The target is a protein from Micromonosporaceae annotated as a flavin reductase, possibly just one domain of it. The site combines a short strand near its N-terminus with neighboring loops and polar helical residues. The binder is a nanobody, and both chains are numbered sequentially, without an antibody numbering scheme.

Target sequence: MTTHLPVTPAWTCGGCGADWPCQTRRCELRAEYQRAPVSLALYLAAQLVDAAQDLSHVPAGHLHHRFLGWTR

Starting nanobody: QWQLVESGGGLVQAGGSLRLSCTASGFTSGIIEEGWYRQTAGNEREWVALIESDGSTKYADSVKGRFTISRDNAKNTVYLQMNSLKPEDTAVYYCTAEVYYPRLEVNRRYWGQGTPVTVSS

Predicted structure:
Amino acid sequence: MTTHLPVTPAWTCGGCGADWPCQTRRCELRAEYQRAPVSLALYLAAQLVDAAQDLSHVPAGHLHHRFLGWTR
Amino acid sequence: QWQLVESGGGLVQAGGSLRLSCTASGFTSGIIEEGWYRQTAGNEREWVALIESDGSTKYADSVKGRFTISRDNAKNTVYLQMNSLKPEDTAVYYCTAEVYYPRLEVNRRYWGQGTPVTVSS
Repeated sequence: MTTHLPVTPAWTCGGCGADWPCQTRRCELRAEYQRAPVSLALYLAAQLVDAAQDLSHVPAGHLHHRFLGWTR
Repeated sequence: QWQLVESGGGLVQAGGSLRLSCTASGFTSGIIEEGWYRQTAGNEREWVALIESDGSTKYADSVKGRFTISRDNAKNTVYLQMNSLKPEDTAVYYCTAEVYYPRLEVNRRYWGQGTPVTVSS
């Protein structure tokens, strides 16, 4: 099964193994939230909060860029 | 509180057999995958055998034909039957479960404490 959801606590993609959100997931989310950019940002921010706890040694600015920086 | 309780490890002669058990409890959402990884000193954990919620199984090439994974749903227990053991199978074996949380749209992988297996030549 090739779903591109995160596998915590490592936050890698279950479908391809890249750091989540992977390129496939980013494309899926762009299409799903095409008319709802605030909803996308809220969804990703919720994931970022959880990811910050799991990846506590990673600087918060790096995680913010990873989770939200691609959505511009 | 969730638990993964492993048993069955120990010391065995090459060519011998062991059966590992892992009992899962306290998970509040559905387990989608269970099984074992193993780890030798100085190396990353490596996949050994996995069983999916639909019953399908996967094995690392190094253990195919020698190891068999099975599940007893009534006991919430997954077994790894390890036959024809080799010294190369010496490792700490970790039970693992992956749980899907639909409200958050994430999976989370959980690990047991590990059970040592030593295969002597």

All structures and binding effects here are model predictions, and experiments could show something different.

At the start, the nanobody's CDR3 loop lies along the target strand. Its Asn107 forms backbone hydrogen bonds with target Pro6 and Thr8, and its Arg109 with Thr8. Binder Glu105 and Arg108 form salt bridges to target Arg25 and Asp54, respectively. Each variant mutates the best nanobody so far, called the baseline.

## Variant 1: three aromatics

E105W, N107F and R108F together give a large predicted loss. Aromatic rings replace both salt-bridging side chains and the asparagine lying against target Val7. The variant cannot be placed reliably on the target, so lost charge and added bulk are only plausible causes.

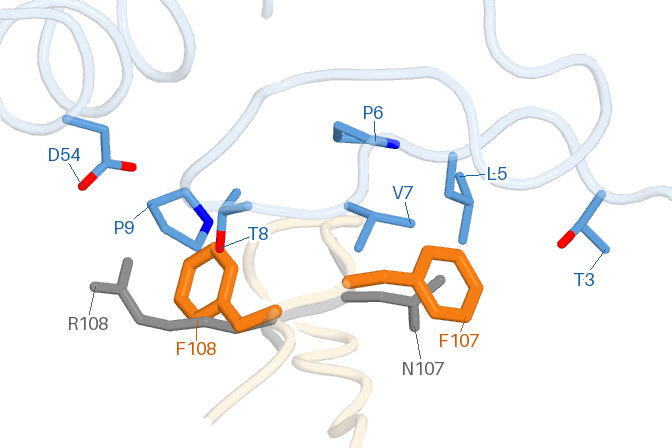
N107F and R108F, overlaid on the baseline pose near target Val7, Thr8 and Asp54, with old side chains gray, new ones orange and target residues blue. Here and below, any dashes link polar atoms that lie close in one sampled model; the discussion ignores those that don't recur across predictions.

## Variant 2: leucine and tryptophan

The pair Y100L and E105W is predicted to be deleterious. Binder Tyr100 normally rests against target Leu5, where leucine may fit less well, and tryptophan cannot replace the salt bridge to target Arg25. No dependable binding geometry emerges.

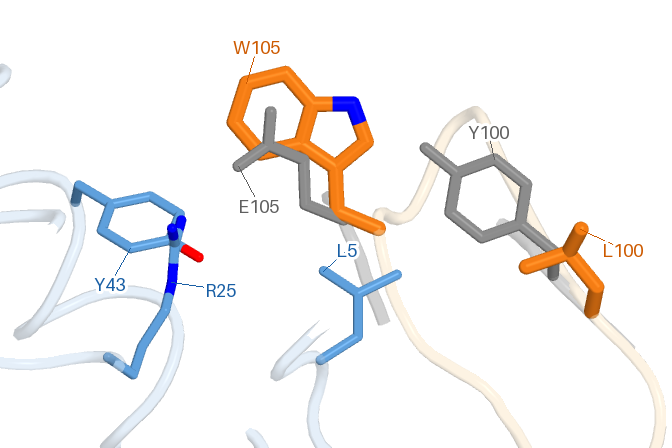
Y100L and E105W beside target Leu5, Arg25 and Tyr43.

## Variant 3: like charges

E105D with R108K brings a predicted loss, and the nanobody's placement becomes uncertain. Both charges survive, but salt bridges also depend on reach and shape, so these shorter side chains may meet target Arg25 and Asp54 less easily in this loop.

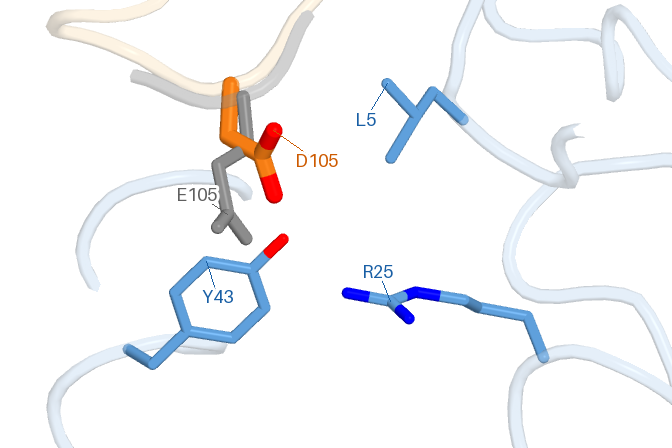
E105D near target Arg25 and Tyr43.

## Variant 4: adjacent leucines

V106L and N107L are predicted to be beneficial together, and become part of the baseline. Binder Leu106 touches target Thr8 as well as Pro6, which valine already reached. Leu107 preserves asparagine's backbone bonds and its contact with target Val7.

More nonpolar surface along the strand may explain the gain. It comes despite binder Arg108 losing its salt bridge to target Asp54 and its packing against Thr8.

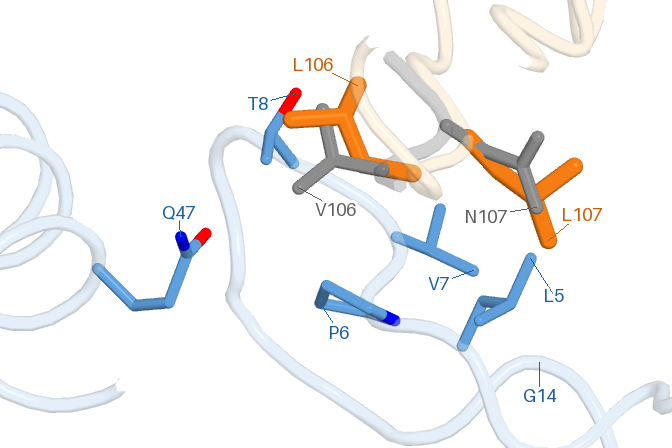
V106L and N107L along target Pro6, Val7 and Thr8.

## Variant 5: lysine and tryptophan

Combining E105K and L107W is predicted to be strongly deleterious, leaving no reliable complex. Binder Glu105 now only grazes target Arg25, but lysine would put like charges near each other. Tryptophan may also be too bulky where the two backbones pair.

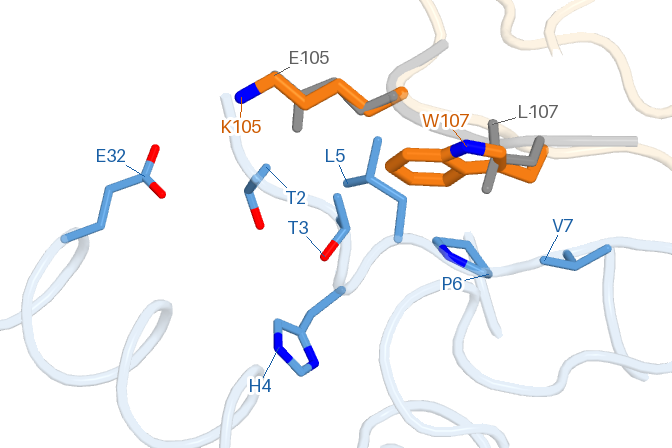
E105K and L107W superimposed on the baseline pose, near target Leu5, Pro6 and Val7.

## Variant 6: three charged positions

A large predicted loss follows E98W, E105Q and R108Y. In the baseline, binder Glu98 lies against target Val7, Glu105 sits near target Arg25, and Arg108 hydrogen-bonds to target Thr8. Three charges vanish as two large aromatics arrive, and no trustworthy structure shows which matters.

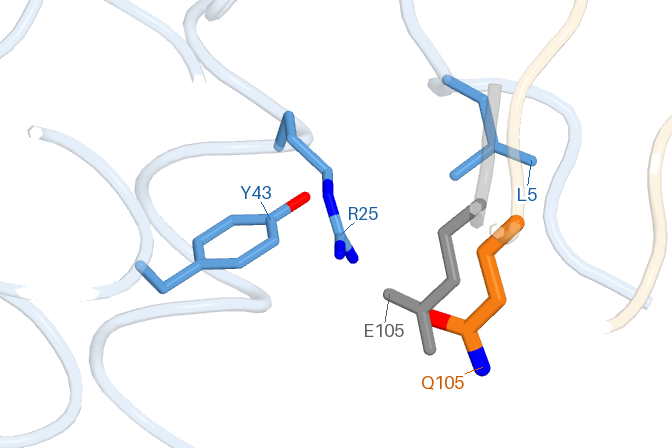
E105Q laid over the baseline pose, beside target Arg25 and Tyr43.

## Variant 7: CDR2 and CDR3

E52Y plus R109L is predicted to be highly deleterious, with no settled binding mode. Binder Glu52, in CDR2, has no consistent target contact, and Arg109 bonds to target Thr8 through backbone atoms that leucine also has. These contacts do not explain the result.

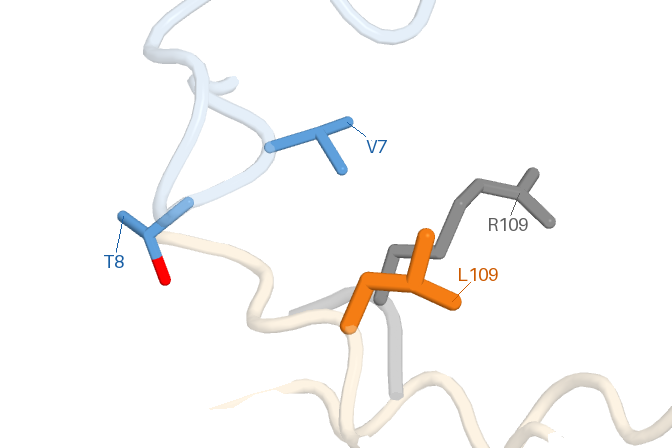
R109L next to target Val7 and Thr8.

## Variant 8: branched side chains

E105V and L107I produce a predicted loss. Binder Ile107 still pairs with the target backbone and touches target Leu5 and Val7, but a further hydrogen bond to Thr8 disappears. Val105 gives up glutamate's light contact with target Arg25 and Tyr43. Either change could be responsible.

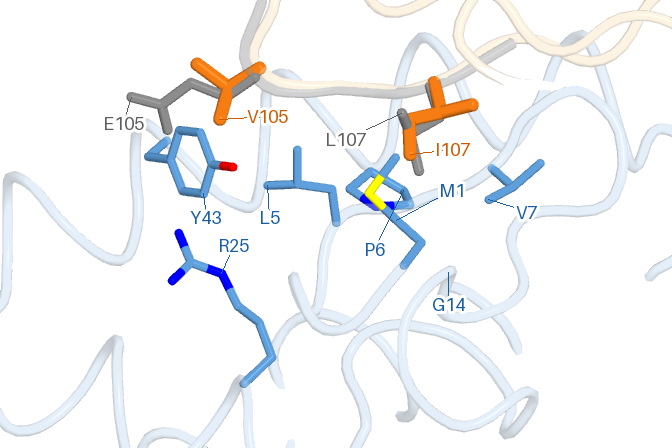
E105V and L107I among target Leu5, Val7, Arg25 and Tyr43.

## Variant 9: tyrosine and arginine

For E98Y with L107R, the predicted loss is large. Both original side chains contact target Val7, a small hydrophobic residue that may not suit a broad ring and a positive charge around it. The new contacts are too uncertain to describe.

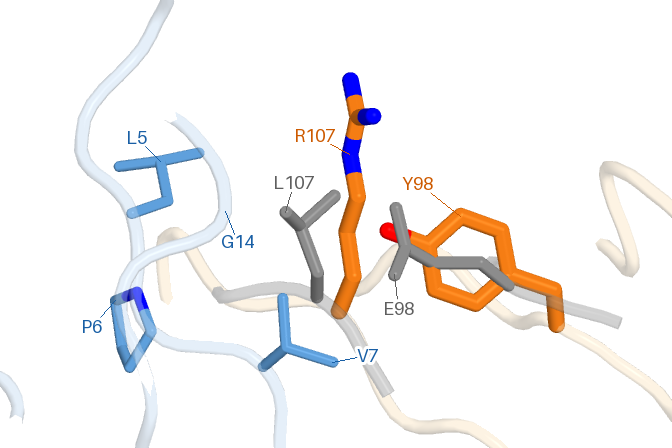
E98Y and L107R around target Leu5, Pro6 and Val7.

## Variant 10: neighboring arginines

R108K and R109H are jointly predicted to be strongly deleterious. Both arginines hydrogen-bond to target Thr8, with Arg109 using its backbone. The replacements may unsettle this end of the paired strand, though no reliable pose is available to check.

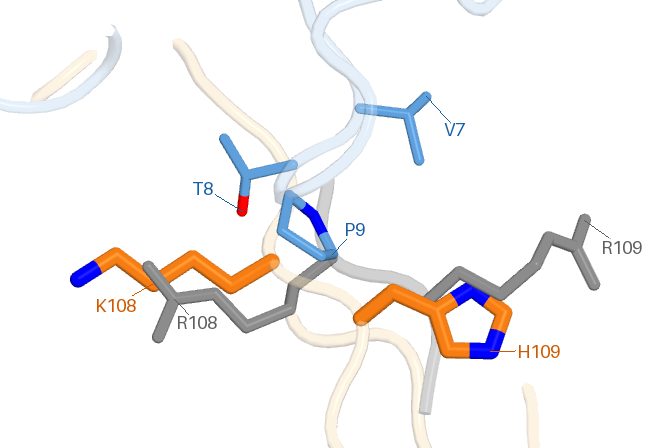
R108K and R109H by target Val7, Thr8 and Pro9.

## Variant 11: tyrosine and lysine

The mutations E105Y and L107K lead to a predicted loss. Binder Tyr105 settles against target Leu5, replacing faint contacts that included Arg25, while Lys107 keeps leucine's backbone bonds and Val7 contact. The nanobody nevertheless shifts, suggesting that backbone pairing alone does not fix its position.

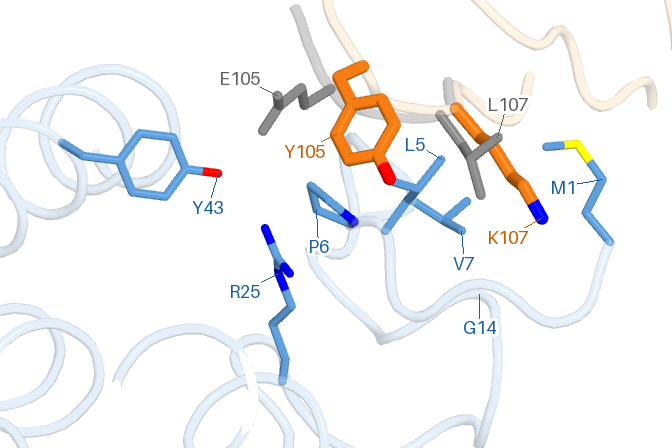
E105Y and L107K with target Leu5, Val7 and Arg25.

## Variant 12: methionine and arginine

E98M with L104R yields a predicted gain, and both are carried forward. Binder Leu104 had no steady partner, whereas Arg104 forms a salt bridge with target Asp50 and a backbone hydrogen bond to target Gln47. Met98 keeps the contact with target Val7, now using a nonpolar side chain.

Binder Arg108 also recovers its packing on target Thr8 and its bridge to Asp54. The added helix contacts are an appealing explanation, but neither mutation is tested alone.

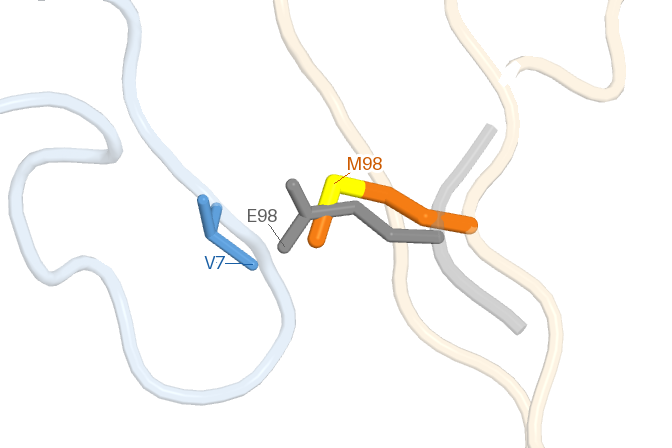
E98M against target Val7.

## Variant 13: aspartate and leucine

E105D and R109L are predicted to be beneficial as a pair, making a new baseline. Binder Asp105 retains the salt bridge to target Arg25 and the hydrogen bond to Tyr43, and adds packing against Tyr43 and a backbone hydrogen bond to Gln47. Leu109 keeps its backbone bond to target Thr8. Elsewhere, binder Leu107 reaches target Leu5, while Arg108 loses its hydrogen bond and packing with Thr8.

Both mutations appeared earlier in losing variants. Their partners there may have been at fault, or the changed loop may now suit them better.

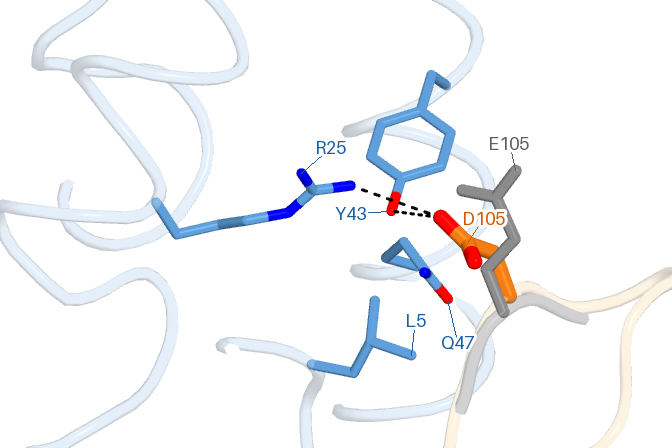
E105D amid target Arg25, Tyr43 and Gln47.

## Variant 14: three hydrophobic residues

A predicted gain comes from S29F, M98I and R103I, and all three join the baseline. Binder position 98 trades target Val7 for Met1, which binder Glu33 and Leu107 now contact too. Gathering around the target's N-terminus may help. Positions 29 and 103 make no consistent target contact before or after, although indirect effects remain possible.

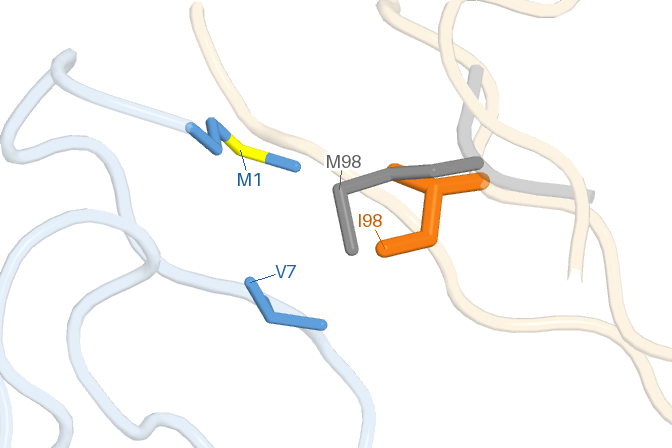
M98I with target Met1 and Val7.

## Variant 15: CDR1 and CDR3

G30S, I98E and R104L cause a large predicted loss, with no clear docking arrangement. Leucine cannot keep the salt bridge to target Asp50, and glutamate puts a charge where isoleucine met target Met1. Binder Gly30 has no steady contact, but replacing it could alter CDR1's shape.

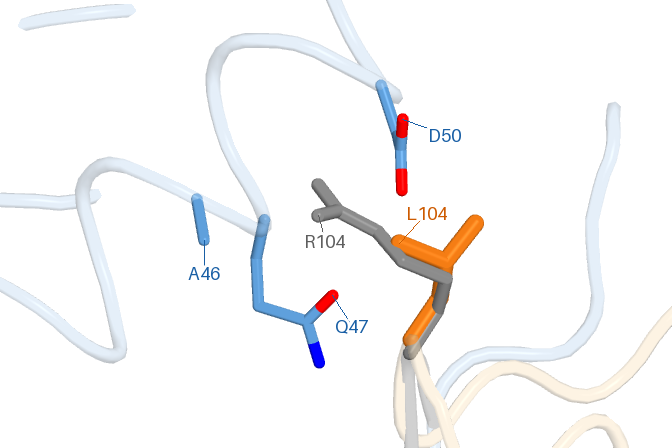
R104L overlaid on the baseline pose, near target Gln47 and Asp50.

## Variant 16: two shorter side chains

R104L paired with L107V is predicted to be highly deleterious. The charge facing target Asp50 is again removed, and valine may be too short to span target Met1, Leu5 and Val7 as leucine does. The complex is too uncertain to confirm either idea.

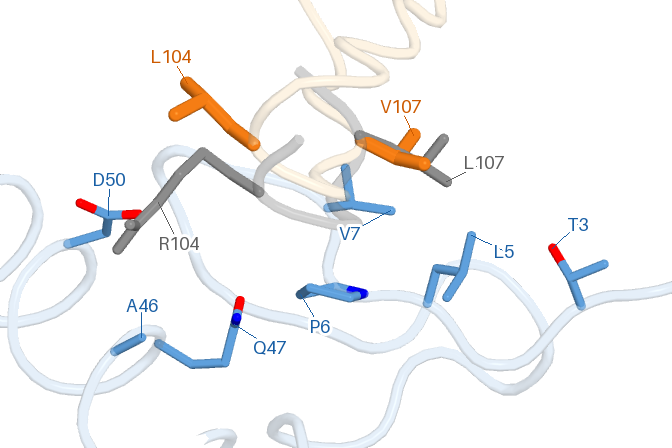
R104L and L107V with target Leu5, Val7, Gln47 and Asp50.

## Variant 17: aspartate and serine

With E33D and R108S, there is a large predicted loss. Binder Asp33 loses glutamate's contact with target Met1. Ser108 hydrogen-bonds to target Thr8, which arginine only brushed, but binder Asp105 lets go of target Tyr43, and Arg104 changes how it bonds to target Gln47. The effects seem to spread beyond the mutated positions.

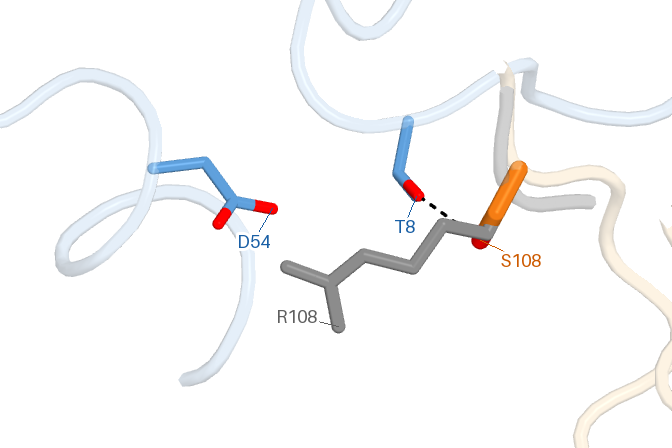
R108S near target Thr8 and Asp54.

## Variant 18: leucine and histidine

E33L together with R104H is predicted to be strongly deleterious, and no convincing pose remains. Histidine is shorter than arginine and mostly uncharged at neutral pH, so it is probably a poor partner for target Asp50. Leucine at binder position 33 may also disturb the contact with target Met1.

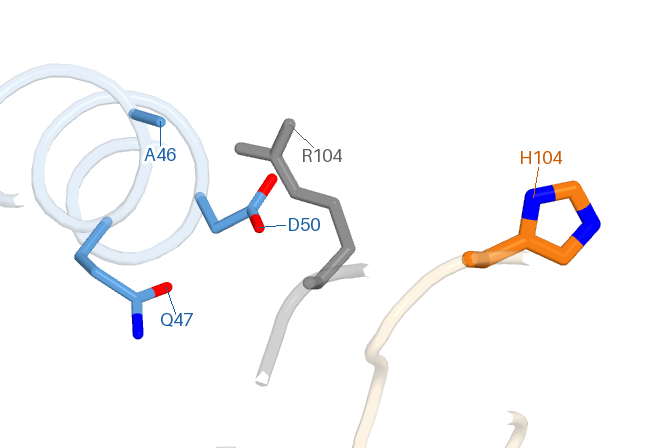
R104H superimposed on the baseline pose, beside target Gln47 and Asp50.

## The final design

Variant 14 is the best overall, with a large predicted gain over the start and a confidently modelled interface. It carries S29F, E98I, R103I, L104R, E105D, V106L, N107L and R109L.

Final nanobody: QWQLVESGGGLVQAGGSLRLSCTASGFTFGIIEEGWYRQTAGNEREWVALIESDGSTKYADSVKGRFTISRDNAKNTVYLQMNSLKPEDTAVYYCTAIVYYPIRDLLRLYWGQGTPVTVSS

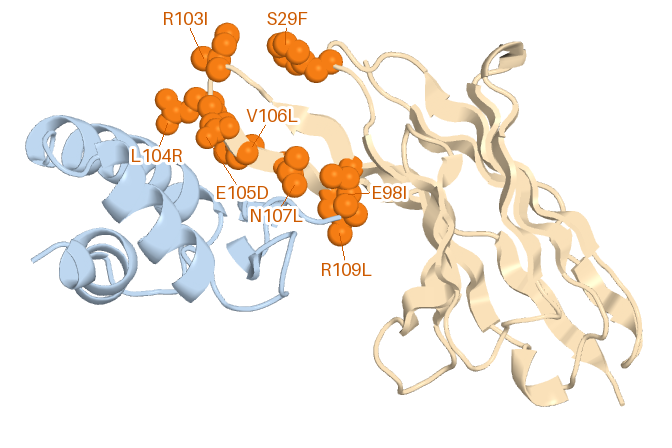
The final complex, with the target pale blue, the binder pale orange and side chains that differ from the start as orange spheres.

## What this target wants

The predictions favor a CDR3 that pairs with target Pro6 and Thr8 through the backbone of binder positions 107 and 109, and covers the strand with nonpolar side chains. Binder Leu106 rests on target Pro6, Thr8 and Trp11, Leu107 on Met1, Leu5 and Val7, and Tyr100 on Leu5. Binder Ile32, Glu33 and Ile98 surround target Met1, whose backbone hydrogen-bonds to binder Glu52.

Against the helical residues, they favor complementary charges: arginine at binder position 104 for target Asp50, and an acid at 105, aspartate in the best design, for target Arg25 and Tyr43.

They disfavor variants that remove either charge, replace Leu107 with an aromatic, charged or beta-branched residue, put an aromatic at 98, or replace Glu33. Every variant replacing Arg108 also loses, despite its faint final contacts. Because all these mutations come in combinations, each preference is an inference that may depend on the rest of the loop.